Side-chain changes in a minibinder against Immunity protein 22

The target is Immunity protein 22 from Bacillales: MEKKGYVSMFIGDVSSFEELESYVMQSYTEDGDWVNSQFEKDFSIEYYDEDFLEVEFYNEPSNDLRVILKGFSYDEKIIPGFIGICGEYLDQEVNSVILLYNFAYDGTVKETNRFRFLGALPYM

The starting binder is a 64-residue miniprotein: NEFVAYIERLIREAGIKDFIAAYLLKAGDYEYLKQRLARRADFIGDEEKRQGYRRILRIVEEAQ

Structure prediction before any mutation:
């Protein structure tokens, strides 16, 4: 799970940026109890550090990894890395990306109704 | 309100897309906002964005 120097990539299709934000938002109850995001629940992630989460929503969906990953932290390293395992173009267009840094997802859930895990790679 | 708008403008001008920071700012959670700005500056590899995070952090600290 947590693994320094790795990044895990998830792709998907949501209705709006607000929906993506709500999907990954972690919270606390009035009593101070931690509430996992729906993203964590879907992929059976016990915890991730939100300061290492980056997300993006595109009004115009794309299947081009160079377009999808441009502007993310360490994109000069992660773009070639993910092209190496997925090719330059995905098999479908997506409008949302979740990158979780310092985390190597190894769970058994690879896809939900909205998001699919593509892989975990070193970015350092 | 004017302070929130000012910091939102600084975030945009720095090229920072950070919805968690924006949420904390609007919610008035300034202790958590400062912690996030500092940790993002330590993590991020882009020097311009790092400097943007650090500048915004200093401004929030000074406004307390």
């Amino acid at each position: 799970m947590e693994k320094k120097g790795y990044v895990s990539m998830f792709i998907g299709d949501v209705s709006s940026f607000e929906e993506l934000e709500s999907y990954v938002m972690q919270s606390y109850t009035e009593d101070g109890d931690w509430v996992n995001s729906q993203f964590e629940k879907d992929f059976s992630i016990e915890y991730y550090d939100e300061d290492f989460l980056e997300v993006e929503f595109y009004n115009e969906p794309s299947n081009d990894l160079r377009v999808i990953l441009k502007g993310f932290s360490y994109d000069e390293k992660i773009i070639p890395g993910f092209i190496g395992i997925c090719g330059e173009y995905l098999d479908q267009e997506v409008n949302s990306v979740i990158l979780l840094y310092n985390f190597a997802y190894d769970g058994t859930v690879k896809e939900t109704n909205r998001f699919r895990f593509l892989g975990a790679l070193p970015y350092m | 309100n004017e302070f929130v708008a000012y910091i939102e403008r600084l975030i945009r001008e720095a090229g920072i897309k950070d919805f968690i920071a924006a949420y904390l700012l609007k919610a008035g959670d300034y202790e958590y906002l400062k912690q996030r700005l500092a940790r993002r500056a330590d993590f991020i590899g882009d020097e311009e964005k790092r400097q943007g995070y650090r500048r915004i952090l200093r401004i929030v600290e000074e406004a307390q």

All structures and outcomes here come from prediction, with each verdict resting on a modelled interface and none on an experiment.

The first step applies K17T and F19S to the starting binder, which serves as the template, and computed binding goes down. In the template, loop residue K17 forms a salt bridge with target E56, while F19 in helix 2 lies against target F17, E21, V24, M25 and V55. The variant cannot be placed reliably on the target. Losing either the charge or the ring could be responsible, and neither change is kept.

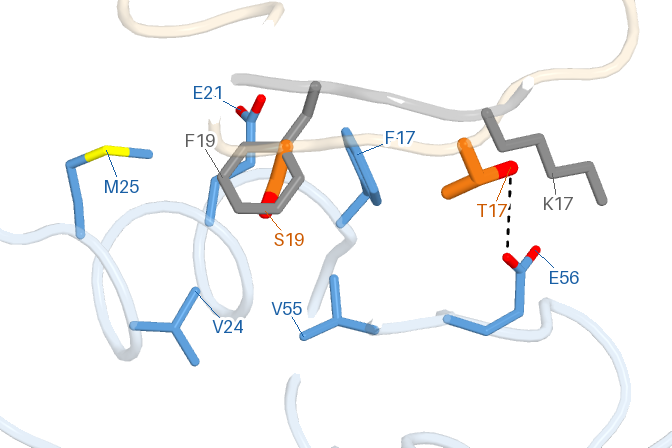
F19S and K17T near target F17, E21, V24, M25, V55 and E56, with old side chains in gray, new ones in orange and target residues in blue. The close-ups each come from a single predicted structure, whose polar contacts are dashed; the description keeps to bonds found in a majority of the models.

Together, R36H, I44V and G45D are predicted to be helpful, and the variant becomes the template. In helix 3, R36 gives up a salt bridge to target D51 and a hydrogen bond to the E50 backbone, while histidine rests against D51 and hydrogen-bonds to it. In the following loop, position 44 stays peripheral, but D45 meets target S73 and Y74 and bonds to the Y74 backbone. These contacts may outweigh repulsion from nearby target D75, although the step isolates none of the changes.

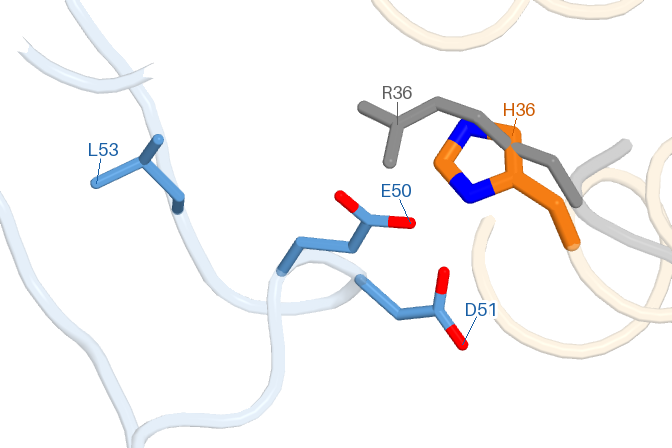
R36H beside target E50, D51 and L53.

I20K, in helix 2, is expected to enhance affinity and is carried forward. Lysine preserves the contact that isoleucine makes with target E50 and adds a salt bridge to D51. A long hydrocarbon stem ending in a positive charge plausibly suits this acidic loop better than a wholly nonpolar group.

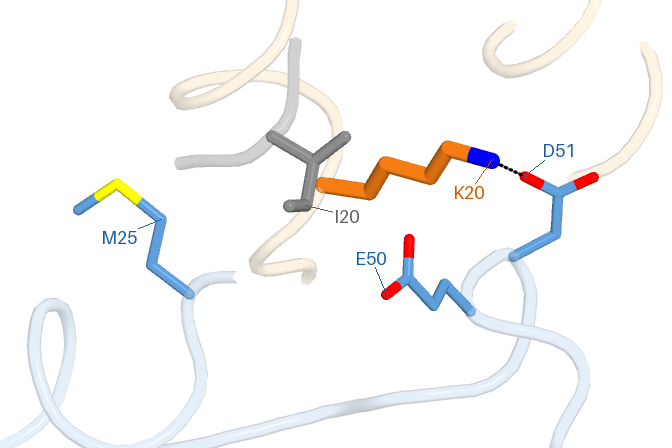
I20K with target M25, E50 and D51.

With D18L and Y23F, computed binding falls sharply, so the template stands. Loop residue D18 only grazes target L53, and leucine finds no lasting partner. In helix 2, either ring at position 23 rests on target M25. These local contacts explain little, but binder K17 loses its backbone hydrogen bond to target V55 and F19 leaves M25, suggesting a disturbance of the surrounding segment.

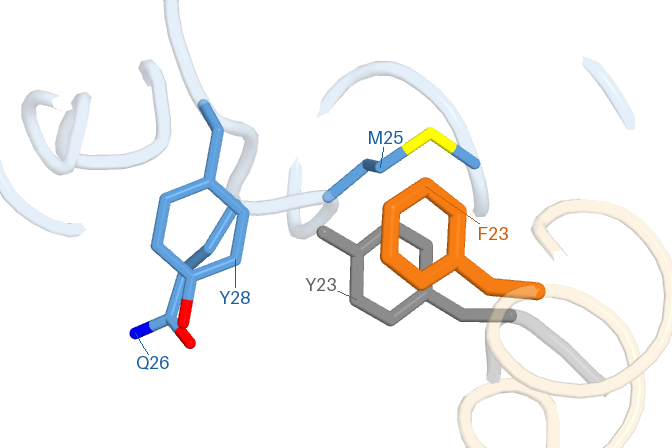
Y23F near target M25, Q26 and Y28.

The combination of D18T, F43I and D45E is predicted to be very harmful and is discarded. In the template, F43 of helix 3 sits among target F52, S73, Y74, Y101 and Y123, and both it and binder D45 hydrogen-bond to Y74. No dependable binding position emerges for the variant. Isoleucine may fill this aromatic site poorly, but the two loop changes could also contribute.

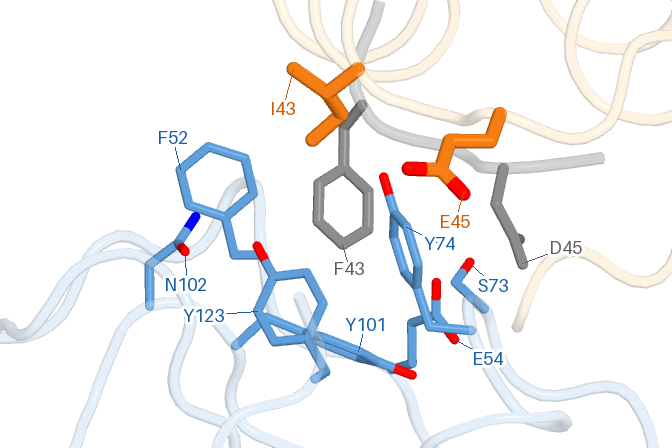
F43I and D45E, with the variant laid onto the earlier design's pose, near target F52, S73, Y74, Y101 and Y123.

Pairing H36N with F43I is expected to reduce affinity greatly, and the template is retained. Both changes lie in helix 3, where H36 engages target D51 and F43 occupies the aromatic site, and again the model cannot settle on a complex. Since this step and the previous one share F43I, loss of the flat ring is a likely cause, though it is not tested alone.

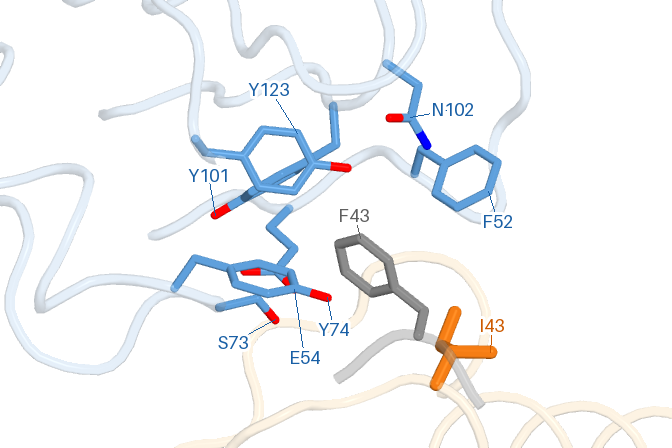
F43I among target F52, S73, Y74, Y101 and Y123.

Computed binding goes down with D18P, F19Y and K20E, which are set aside. Proline reaches target F17, while Y19 hydrogen-bonds to the backbone of target L53 and E54 but leaves V24 and M25. E20 forfeits the salt bridge to target D51 and brings a negative charge close to E50. Binder K17 also loses its backbone bond to target V55. Charge repulsion and an altered loop may together cost more than the new contacts supply.

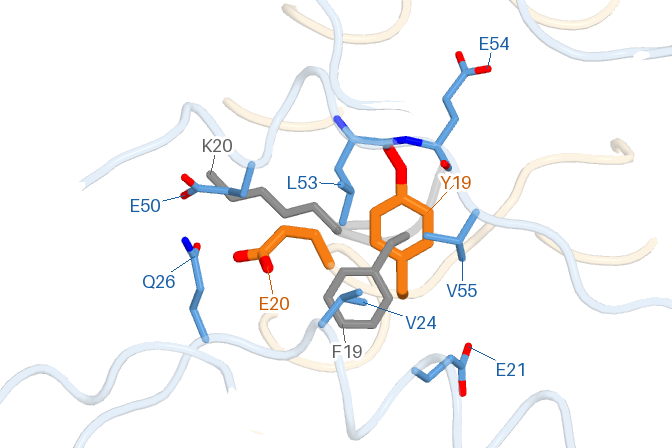
F19Y and K20E near target E21, V24, E50, L53, E54 and V55.

On its own, D18W is predicted to be harmful and is not adopted. Tryptophan lies against target L53, and binder K17 and K20 acquire extra contacts, but F19 loses its hold on target V24, M25 and L53. The bulky loop residue appears to gain its contact at the expense of a more valuable neighbour.

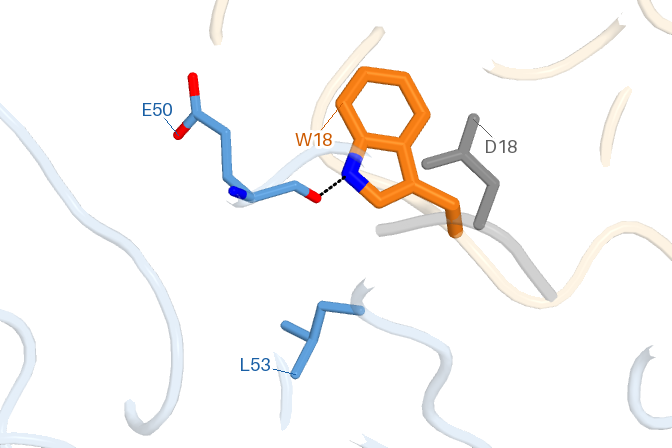
D18W beside target E50 and L53.

Y23R raises computed binding and enters the template. Arginine keeps this helix 2 position in touch with target M25 and forms a salt bridge with E50. As at position 20, a long basic side chain retains packing while reaching the acidic loop, which is one possible reason for the gain.

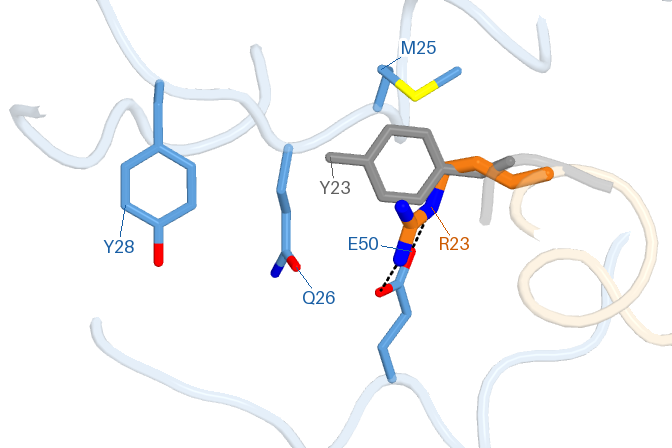
Y23R with target M25, Q26, Y28 and E50.

K17H, R39N and V44L are jointly expected to reduce affinity, leaving the template as it is. Binder K17 bonds to the backbone of target V55, pairs with E56 and lies along G71 and F72, whereas histidine merely brushes target F17 and E56. In helix 3, N39 replaces salt bridges to target D49 and D51 with a hydrogen bond to D51, and no longer contacts F52. L44 remains marginal. The losses at positions 17 and 39 are the likelier causes, but cannot be separated.

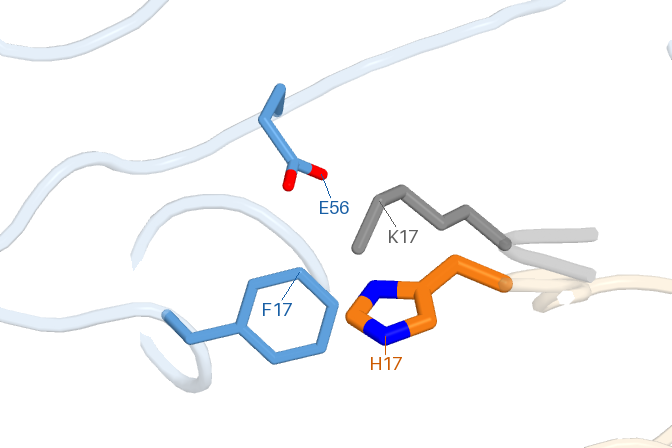
K17H, with the old binder laid onto the new pose, near target F17 and E56.

The loop change I16L is predicted to be harmful and is dropped. Neither isomer touches the target consistently, yet binder F19 loses contact with target M25, and K20 no longer lies against target D51. The effect is presumably indirect, with the different branching altering how the loop and helix 2 sit.

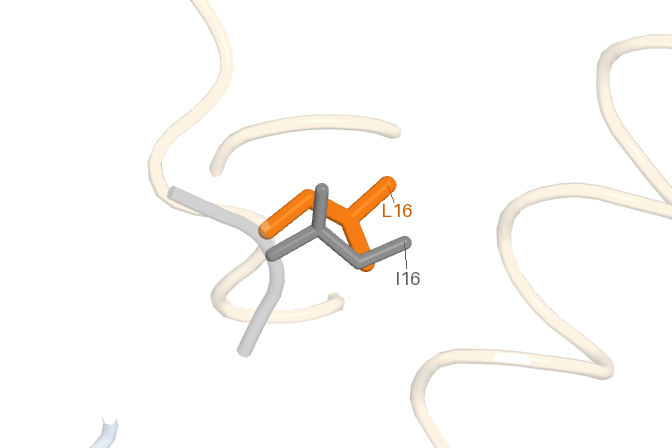
I16L, with no target residue close enough to be drawn.

When K17Q and K26H are combined, computed binding drops steeply, and neither is kept. Neutral glutamine holds only a hydrogen bond to target E56 in place of lysine's salt bridge, backbone bond and packing. In helix 2, position 26 loses a faint contact with target E21. The binder also shifts on the target, and its F19 and K20 shed contacts, consistent with K17 acting as an anchor, though K26H may share the blame.

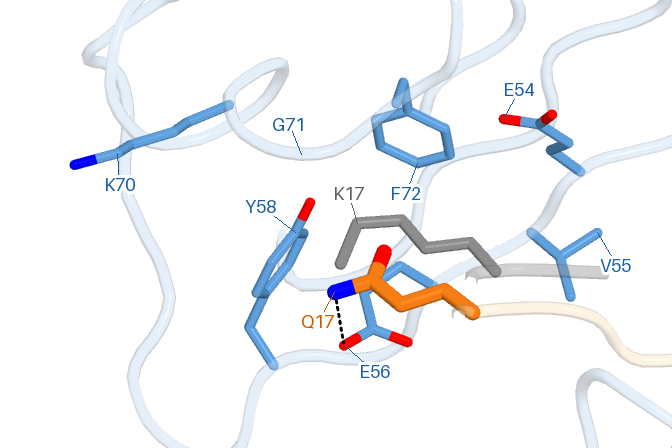
K17Q near target E54, V55, E56, G71 and F72.

R23E is predicted to be harmless but brings no gain, so the template keeps arginine. Glutamate loses the salt bridge to target E50 and scarcely reaches M25, while binder K20 switches its salt bridge from target D51 to E50. This rearrangement may compensate. The tolerance of a reversed charge also cautions against attributing the benefit of Y23R solely to its salt bridge.

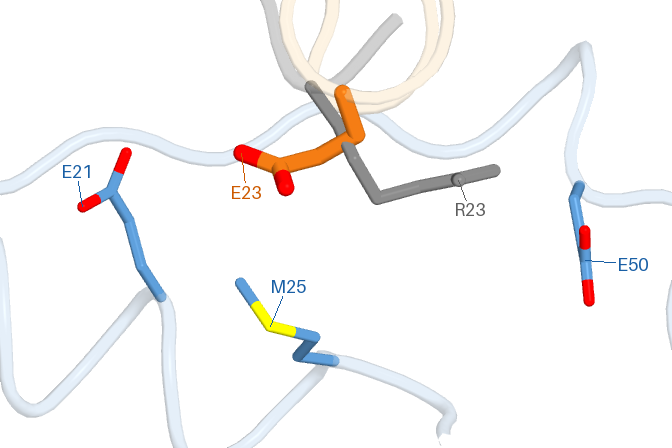
R23E with target E21, M25 and E50.

A large loss of affinity is expected from D18A, which is rejected. Alanine, like aspartate, just skims target L53, but packing is lost between binder F19 and target V55, and between K20 and target D51. Direct contacts do not explain so large an effect. Aspartate often stabilizes turns and the starts of helices, and such a role would fit the poorer outcomes of all variants with leucine, threonine, proline, tryptophan or alanine here.

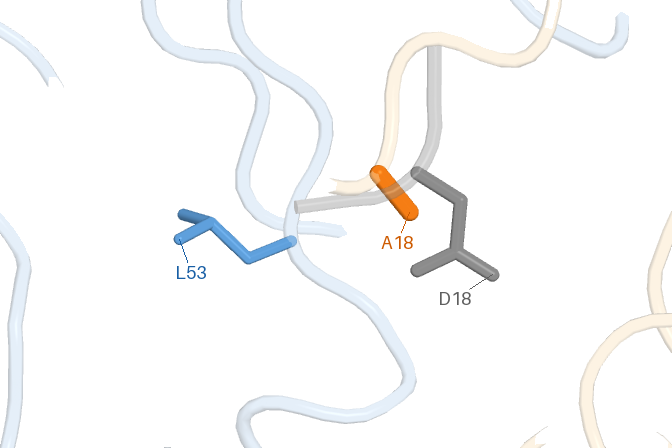
D18A beside target L53.

F19E, in helix 2, sends computed binding far down, and phenylalanine stays. Of the ring's contacts with target E21, V24, M25, L53 and V55, glutamate retains only E21, and its charge approaches target E50. The backbone bond from binder K17 to V55 also disappears. Alongside the serine and tyrosine variants, this suggests that the patch prefers a large, fully nonpolar side chain.

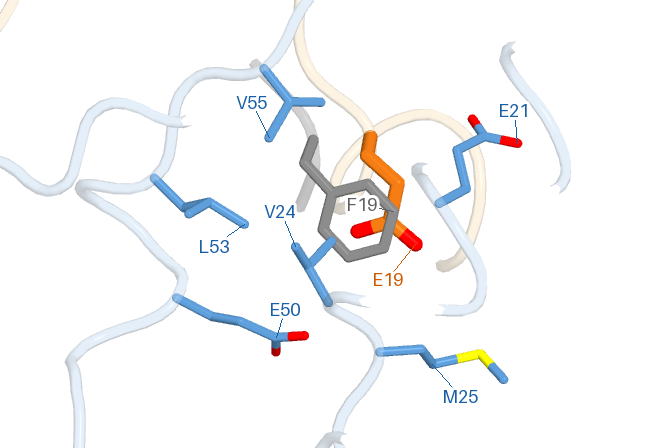
F19E among target E21, V24, M25, E50, L53 and V55.

A22I with R39I is predicted to be helpful, and both join the template. I22 in helix 2 makes light contact with target E21, where alanine has no regular partner. I39 in helix 3 still lies against target D51 and F52 but gives up the salt bridges to D49 and D51, and binder F19 loses target V55. The contacts do not readily explain the gain, and neither change can be credited alone, but the salt bridges at position 39 appear dispensable.

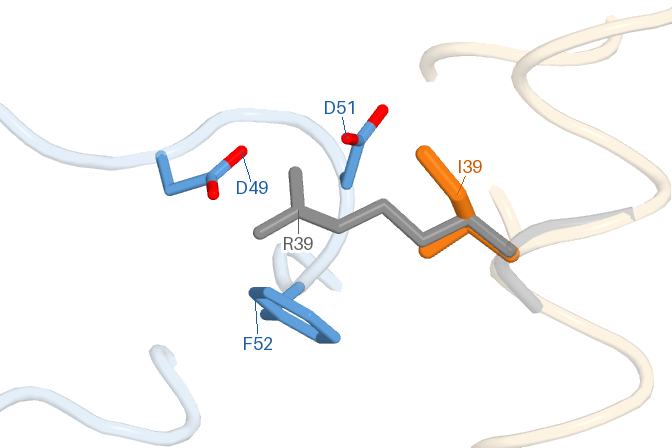
R39I near target D49, D51 and F52.

The best design carries I20K, A22I, Y23R, R36H, R39I, I44V and G45D. Its interface is modelled with confidence, and its computed binding is far better than that of the starting binder.

Its sequence is: NEFVAYIERLIREAGIKDFKAIRLLKAGDYEYLKQHLAIRADFVDDEEKRQGYRRILRIVEEAQ

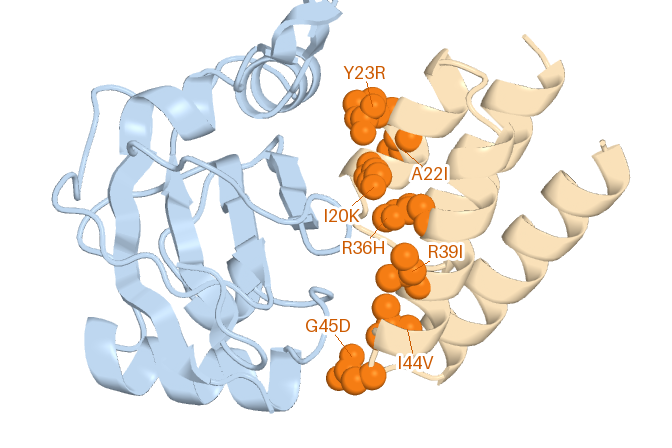
The whole final complex, with the target in pale blue, the binder in pale orange and side chains that differ from the start as orange spheres.

The predictions favor a binder with two phenylalanine anchors: F19 on the largely nonpolar patch around target V24, M25 and L53, and F43 among target F52, Y74, Y101 and Y123. They also favor lysine at position 17, which pairs with target E56 while its backbone bonds to V55. Of these three, only F19 is tested by a single change. The target's acidic E50 and D51 are well served by a basic side chain at binder position 20, accompanied in the best design by R23, a hydrogen-bonding H36 and a nonpolar I39, although position 23 also tolerates glutamate. Binder R40 adds a salt bridge to target E54, and D45 a hydrogen bond to the Y74 backbone.

The predictions disfavor polar or acidic replacements for binder F19 and, on the evidence of combined changes, removal of the ring at 43, an acid at 20 or loss of the lysine at 17. They also favor leaving I16 and D18 intact: these loop residues hardly meet the target, but appear to position the side chains that do.